# Reshaping a nanobody against phage T4 gp25

On gp25, a baseplate wedge protein of bacteriophage T4, a helix lies beside a strand to form a largely nonpolar surface bordered by charged residues. This was the surface covered by the nanobody studied here.

Target sequence: ANINKLYSDIDPEMKMDWNKDVSRSLGLRSIKNSLLGIITTRKGSRPFDPEFGCDLSDQLFENMTPLTADTVERNIESAVRNYEPRIDKLAVNVIPVYDDYTLIVEIRFSVIDNPDDIEQIKLQLASSNRV

Starting nanobody: DVQLVESGGGLVQPGGSLRLSCAASGFTLSDYAMGWFRQAPGKEREFIGTIFRNIIILWYAVSEKGRFTISRDNSKNTLYLQMNSLRPEDTAVYYCARRRTRRPFDEFAYWGQGTLVTVSS

Predicted starting complex, target first:
């Protein structure tokens, strides 16, 4: 794969037309990718930064309660605050879907450069062990 | 050599289902974060979701209401994308990808050739 394909694959929107506000779009895409990385990394998996990441486990999906949602919200919020300094406002909402053993994670945030512009990502998290 | 080969694409009616496969060789699939992407004609490549260890994350705008699921079979070194309730806007070439290293935020560096999914009545 070439370098252009690589950048497009990391952040699918990085190869947008230069007539658009590319620098703002690239920064926002970079932050969204950072949030994905933080959520997907188990703490202790980086040798020189063992606090990086988020503690999600299969047990959270097996025994979901309303307290599970609160715990996941706090874990994600703490991880984002510790490792993504470009975010100004942050609200994390975790919605358990008990029948499907999944969590819907909504992250609403603003960036420091545009603190009144609220962005949102919405993720579906599940455990692969239920296969 | 690292190779990824997608298969399982084809023509399907709206509301139908397909399971895409990504056969990996040259590495142990479970050691790396793997991803699924798609690219519709005239559009930029779009992230669908990723799997690493025991966690699956799907981009909700693409997987809307849980229509898509990622899984893997470590004994076959194969990654899967299950797509249900397919719609014409899901028509695209679908790619699997592996990150360059075992680190979680390295770039996706290895790609398959893609498999075409066409959703049309």
């Amino acid at each position: 794969a070439n370098i252009n394909k690589l950048y497009s694959d990391i952040d699918p929107e990085m190869k947008m037309d230069w007539n658009k506000d590319v620098s703002r779009s690239l920064g926002l895409r970079s932050i969204k990718n950072s949030l994905l990385g933080i959520i997907t990394t188990r703490k202790g998996s980086r040798p020189f930064d063992p606090e990086f990441g988020c503690d999600l486990s299969d047990q959270l999906f097996e025994n979901m309660t309303p307290l599970t949602a609160d715990t996941v919200e706090r874990n994600i919020e703490s991880a984002v605050r510790n490792y993504e300094p470009r975010i100004d406002k942050l609200a994390v909402n975790v919605i358990p879907v008990y029948d499907d053993y999944t969590l819907i994670v909504e992250i609403r945030f603003s960036v420091i450069d545009n603190p009144d512009d609220i962005e949102q990502i919405k993720l579906q998290l599940a455990s692969s062990n239920r296969v | 050599d690292v190779q990824l080969v997608e298969s399982g694409g084809g023509l399907v009616q709206p509301g139908g289902s397909l399971r895409l496969s990504c056969a990996a060789s040259g590495f142990t699939l479970s050691d790396y974060a793997m991803g699924w992407f798609r690219q519709a004609p005239g559009k930029e490549r779009e992230f669908i979701g990723t799997i690493f260890r025991n966690i699956i994350i799907l981009w909700y705008a693409v997987s809307e209401k849980g229509r898509f699921t990622i899984s893997r079979d470590n004994s076959k070194n194969t990654l899967y994308l299950q797509m249900n309730s397919l719609r014409p806007e899901d028509t695209a070439v679908y790619y699997c990808a592996r990150r360059r290293t075992r680190r979680p935020f390295d770039e996706f560096a290895y790609w398959g050739q893609g498999t075409l999914v066409t959703v049309s009545s």

All structures and binding outcomes here are predictions from modelling, not measurements. Numbering runs sequentially along each chain, without an antibody scheme. Each design changed the template, meaning the best nanobody so far.

## CDR2 along the target's strand

The first design combined L58M and E107P. Binder L58 lay against target Q124 and shared a backbone hydrogen bond with it, while E107 had no lasting partner. For this variant, the interface was predicted to bind about as before, and the template stayed. Methionine kept the backbone bond, which needs no particular side chain, and proline found no partner.

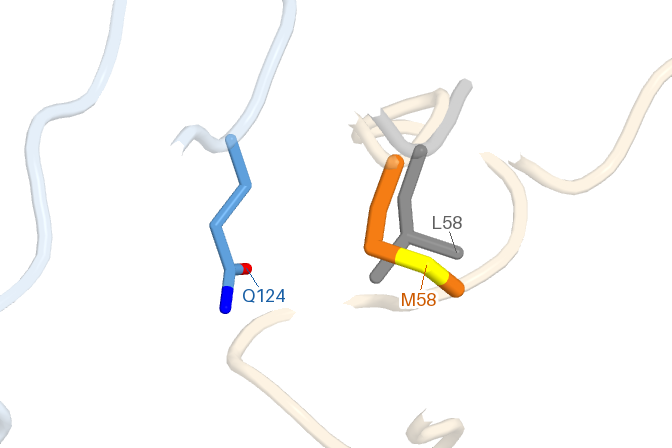
L58M beside target Q124, with the old side chain gray, the new one orange and the target blue. In every panel, a dashed line is a polar contact in that particular model; only those that persist from model to model count as bonds in the text.

Next came N54Q, I55F and I56F. Binder N54 had hydrogen-bonded to target D58, I55 had grazed target L56 and F61, and I56 had paired backbones with target A126. Against the template, predicted binding was weaker. The model settled on no reliable pose, so crowding by the larger side chains is only a guess.

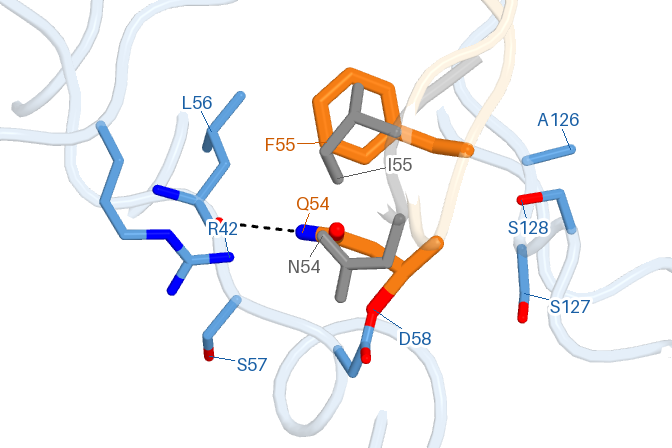
N54Q and I55F near target R42, L56, D58 and S128.

I57V, L58V and F108Y followed. Binder I57 had nestled among target I39, T40, L123 and L125, L58 had met target Q124, and F108 had been free. Modelled with gp25, this variant seemed no different as a binder and was set aside. V57 touched target L36, L123 and L125, V58 kept its backbone bond, and Y108 reached target L6 and Y7, perhaps offsetting lost packing.

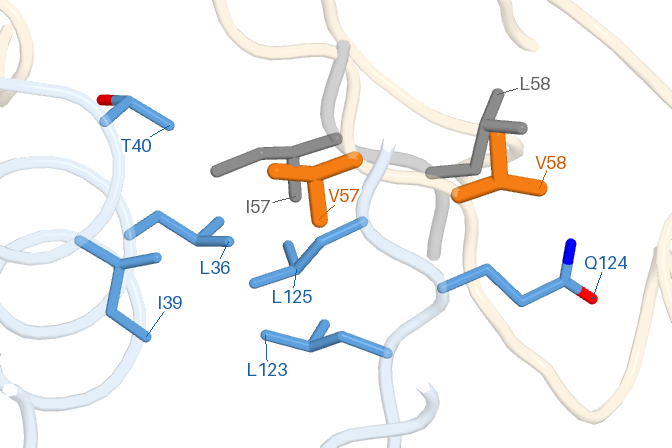
I57V and L58V among target L36, I39, T40 and L123 to L125.

N54T and I55S replaced the partner of target D58 and the isoleucine skimming target L56 and F61. The pair appeared to leave predicted affinity lower. No dependable pose emerged, so contacts could not explain the loss.

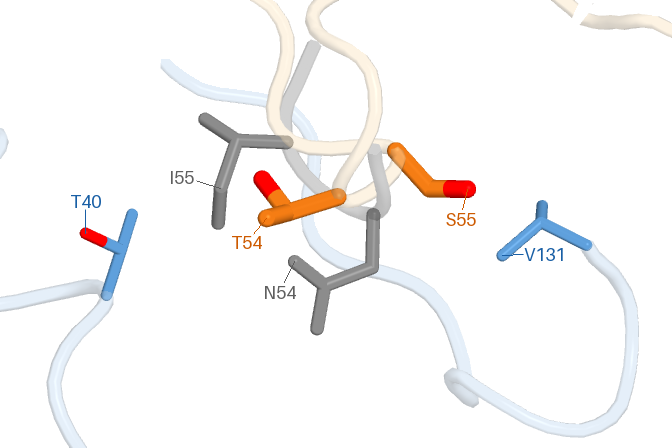
N54T and I55S near target T40 and V131, with the old binder laid onto the new pose.

## Around target T40 and R42

R53E reversed the charge of an arginine that had rested against target R42 and bonded through its backbone to target S128. This interface was predicted to bind better, and R53E entered the template. The glutamate formed a salt bridge with target R42, and relief from repulsion between the arginines probably contributed to the gain.

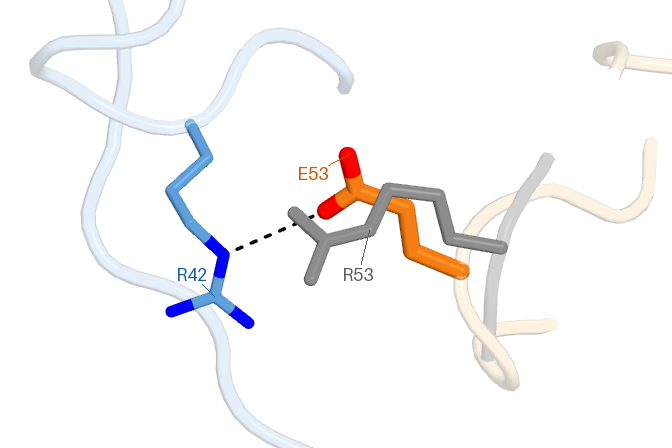
R53E beside target R42.

F52L, W59A and E107Y came together. Binder F52 had touched target T40, W59 had covered target I121 and L123, and E107 had been unengaged. Predicted binding was about equivalent to the template's, so none was kept. L52 still met target T40, A59 hardly reached the strand, and Y107 settled against target D9, I10, P12, E13 and M16. That new patch may have compensated for the missing tryptophan.

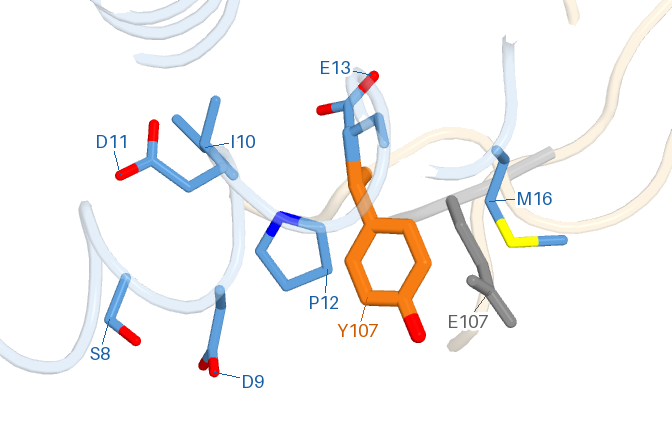
E107Y with target S8 to E13 and M16.

F52E alone put a charge in place of the ring on target T40. In the model, this variant seemed much the same as a binder, and the template stood. E52 hydrogen-bonded to the backbone of target R42, plausibly an even trade for the ring's packing.

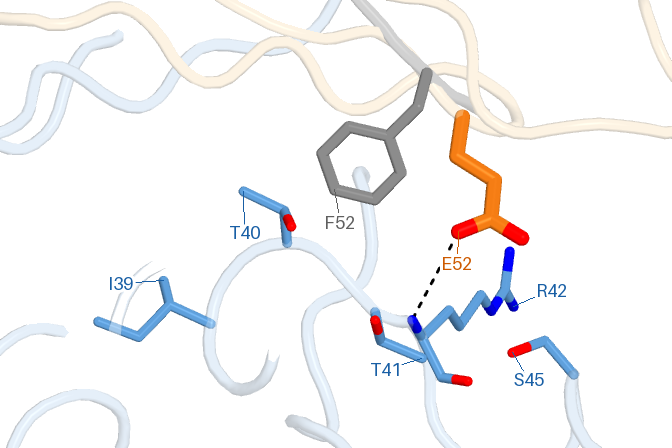
F52E near target T40, T41, R42 and S45.

I51S and I55L changed an isoleucine that brushed target S128 and another that now lay on target S57, D58 and F61. Computed affinity came out lower. S51 had no stable contact, and L55 retained only target F61. Binder N54 also lost hydrogen bonds to target S128, suggesting a less well seated loop.

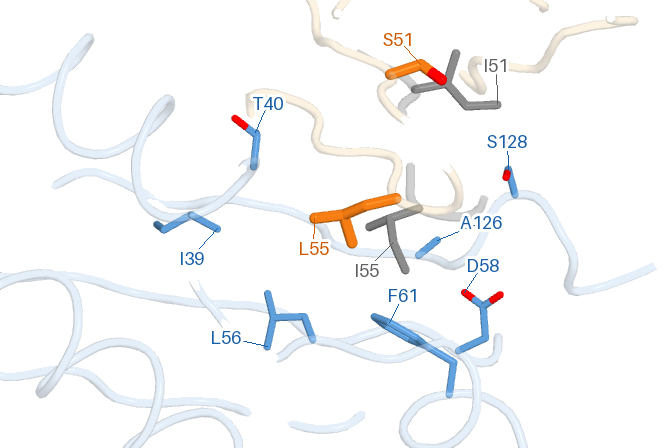
I55L and I51S near target D58, F61 and S128.

Another design joined F52L, I56Q and F108Y. Binder F52 had leaned on target T40, I56 had met target A126 and S128, and F108 had lacked a partner. The interface was predicted to bind worse. Q56 preserved its position's contacts and Y108 stayed free, while L52 only grazed target T40. Since F52L and F108Y had each appeared in neutral designs, suspicion falls on the polar glutamine, though it was never tested alone.

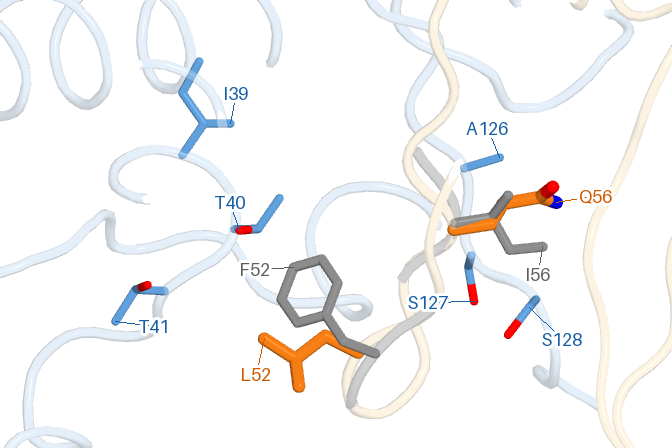
I56Q and F52L near target T40, T41, A126 and S128.

## CDR3 beside the helix and target R46

R103G and P104L replaced an arginine without a steady partner and a proline lying on target T40 and T41. Relative to the template, predicted binding was slightly stronger, and both were carried forward. The G103 backbone bonded to target R46, while L104 lay against target R46 and F52. A more flexible, less positive loop may have approached that arginine more easily.

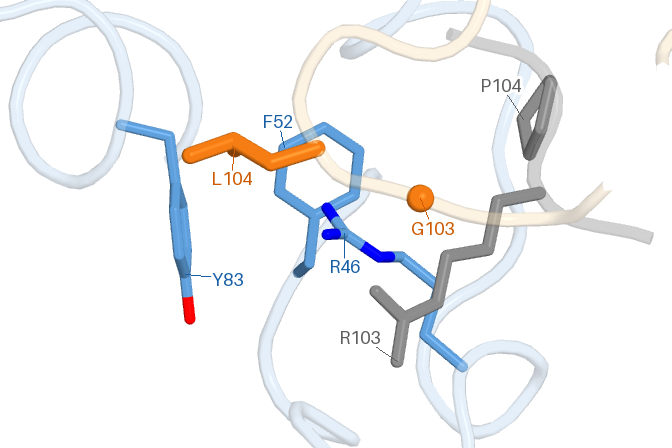
P104L and R103G near target R46, F52 and Y83, with the old binder overlaid on the new pose.

F105H exchanged a ring that had no persistent contact in this template. The modelled variant seemed to bind about equally well and was not adopted. Histidine touched target S34, G37 and F52, but these contacts brought no evident benefit.

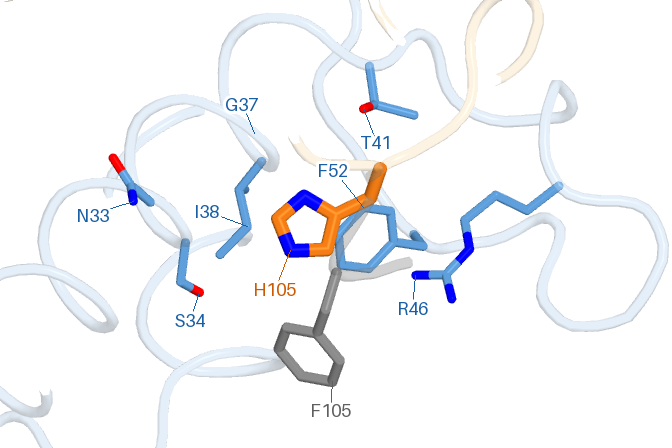
F105H near target S34, G37 and F52, with the old binder overlaid on the new pose.

A33H and L104F altered an unengaged CDR1 alanine and the leucine on target R46 and F52. They appeared to leave predicted affinity where it was, and the template remained. H33 skimmed target T40, and F104 lost the leucine's contacts. Gains elsewhere, including a hydrogen bond from binder R99 to target N33, may have balanced this.

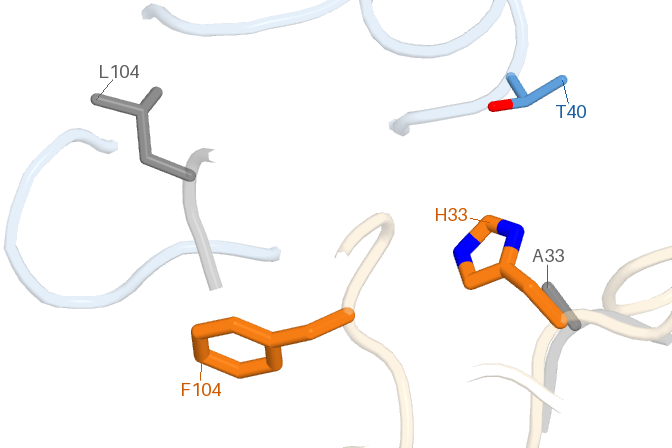
L104F and A33H with target T40, the old binder overlaid on the new pose.

R99G and F105G removed an arginine that brushed target G37 and T40 and a phenylalanine still without a steady partner. The interface was predicted to bind slightly better, making this the template. The G105 backbone bonded to target T41, and binder D106 gained a salt bridge with target R46. Less bulk perhaps let the loop resettle.

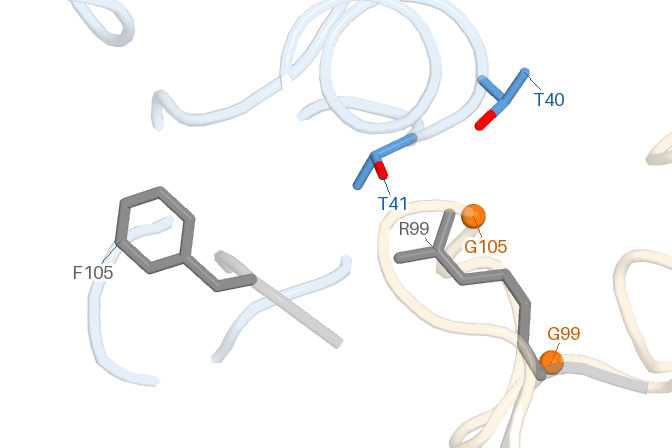
F105G and R99G near target T40 and T41, with the old binder overlaid on the new pose.

## The loops across the strand and helix

E53R and I56V changed the glutamate paired with target R42 and the isoleucine at target A126 and S128. Compared with the template, predicted binding was far weaker. No trustworthy pose was found, but renewed repulsion from target R42 would fit the earlier result for R53E alone.

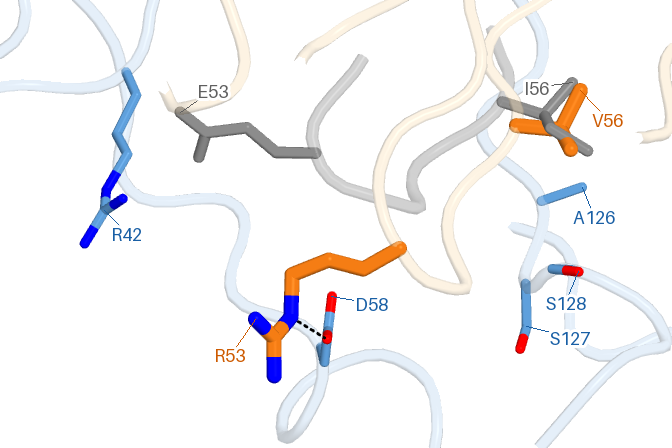
I56V and E53R near target R42, A126 and S128.

N54S, I56V and G105F were then combined. Binder N54 had contacted target D58 and S128, I56 had met target A126 and S128, and G105 had bonded to target T41. Modelled in complex, this variant seemed a far stronger binder and became the template.

S54 and V56 kept the backbone pairing with target S128 and A126, while the restored F105 now lay on target L36 and G37. Binder E53 traded its salt bridge for hydrogen bonds to target S45, S128 and the R42 backbone. Smaller CDR2 side chains may have eased the fit while the ring covered the helix, but no change can take sole credit. Valine's presence here also pointed to E53R as the preceding design's problem.

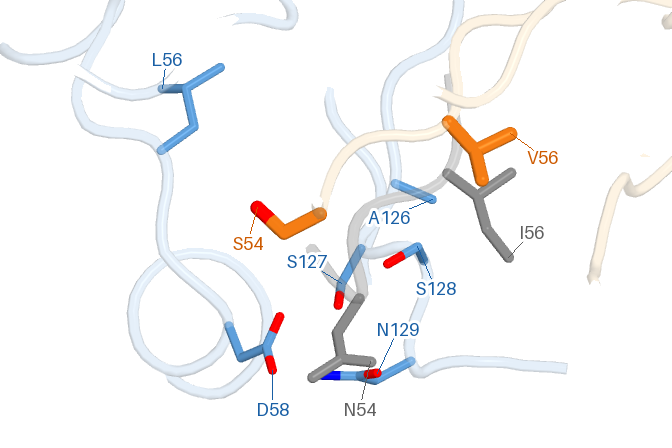
N54S and I56V near target D58, A126 and S128.

W59G removed the tryptophan covering target I121 and L123. Predicted affinity was probably lower, and the change was dropped. Glycine made only glancing contact with target K122 and L123. Lost nonpolar cover is a plausible cause, provided other contacts had compensated in the earlier design containing W59A.

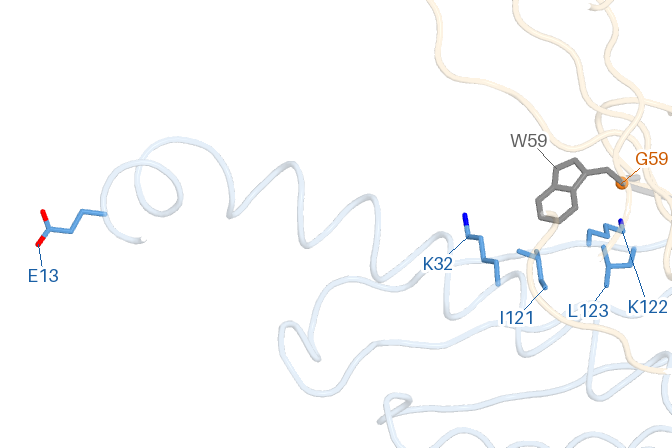
W59G near target I121, K122 and L123.

S54V and L58V changed residues that paired backbones with target S128 and Q124, respectively. The interface was predicted to bind worse. Both pairings survived, with V54 pressing against target R42 and V58 losing the leucine's packing on target Q124. L58V had appeared in a neutral design, so a branched, nonpolar side chain at 54 was the likelier cause.

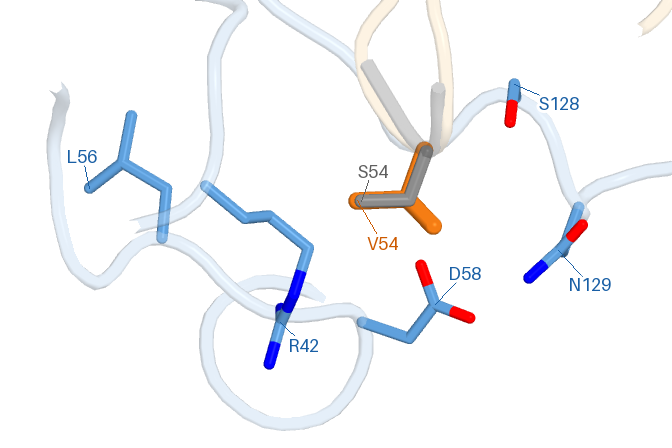
S54V near target R42, D58 and S128.

S54H and V56S replaced the serine bonded to target S128 and the valine resting on it. Against the template, computed binding was far weaker. Yet H54 added hydrogen bonds to target R42 and the L56 backbone, and S56 added one to the backbone of target A126. Burying polar groups costs them their bonds to water, and the new bonds perhaps failed to repay that cost and the lost valine packing.

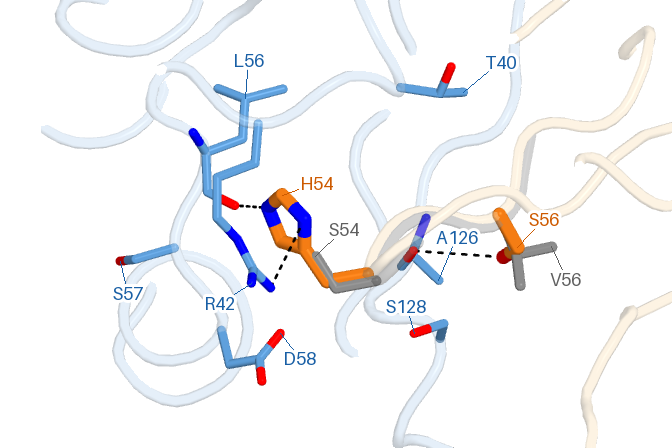
S54H and V56S near target R42, L56, A126 and S128.

A33M, L104M and F105G changed the free alanine, the leucine on target R46 and the ring on target L36 and G37. The modelled variant seemed a far weaker binder. M33 reached target T40, M104 stayed on target R46, and the G105 backbone bonded to target T40 and T41. Binder E53 regained its salt bridge but lost its bonds to target S45 and the R42 backbone. Losing the ring may have unsettled this pose, although F105G had earlier accompanied a slight gain, when the ring had no steady contact to lose.

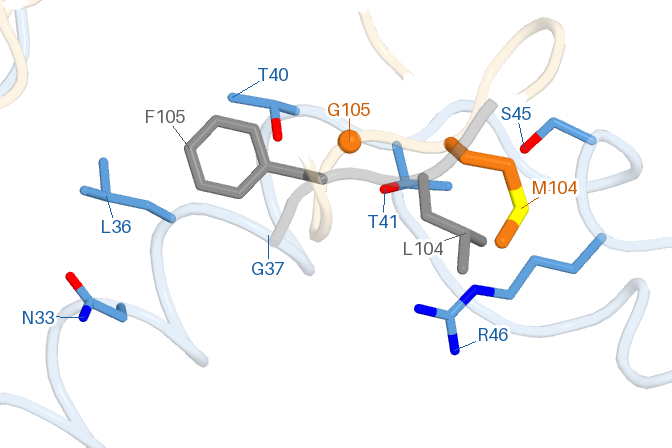
F105G and L104M near target L36, G37, T40, T41 and R46.

## The interface as a whole

The best design overall came from combining N54S, I56V and G105F, and it was predicted to bind far better than the starting nanobody. Its net changes were R53E, N54S, I56V, R99G, R103G and P104L.

Final nanobody: DVQLVESGGGLVQPGGSLRLSCAASGFTLSDYAMGWFRQAPGKEREFIGTIFESIVILWYAVSEKGRFTISRDNSKNTLYLQMNSLRPEDTAVYYCARGRTRGLFDEFAYWGQGTLVTVSS

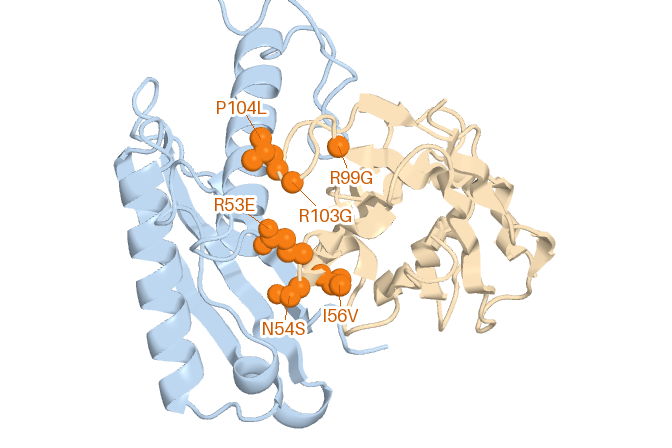
The final complex, with gp25 pale blue, the nanobody pale orange and side chains that differ from the start as orange spheres.

The predictions favored a binder that ran alongside gp25's strand, with binder positions 54, 56, 58 and 60 pairing backbones with target S128, A126, Q124 and K122. Nonpolar side chains filled in around them: binder I55 on target L56 and F61, I57 between helix and strand, and W59 on target I121 and L123.

The clearest single preference was for glutamate over arginine at binder position 53, beside target R42. Evidence from combined changes favored a small serine at 54, isoleucine at 55 and a compact, nonpolar valine at 56. In CDR3, it favored glycines at 99 and 103, leucine at 104 against target R46, and phenylalanine at 105 where it could reach target L36 and G37.

The predictions argued against positive charge at 53, bulky or branched residues at 54, polar residues at 56 and, less firmly, stripping away W59. Extra hydrogen bonds or salt bridges did not by themselves signal better predicted binding.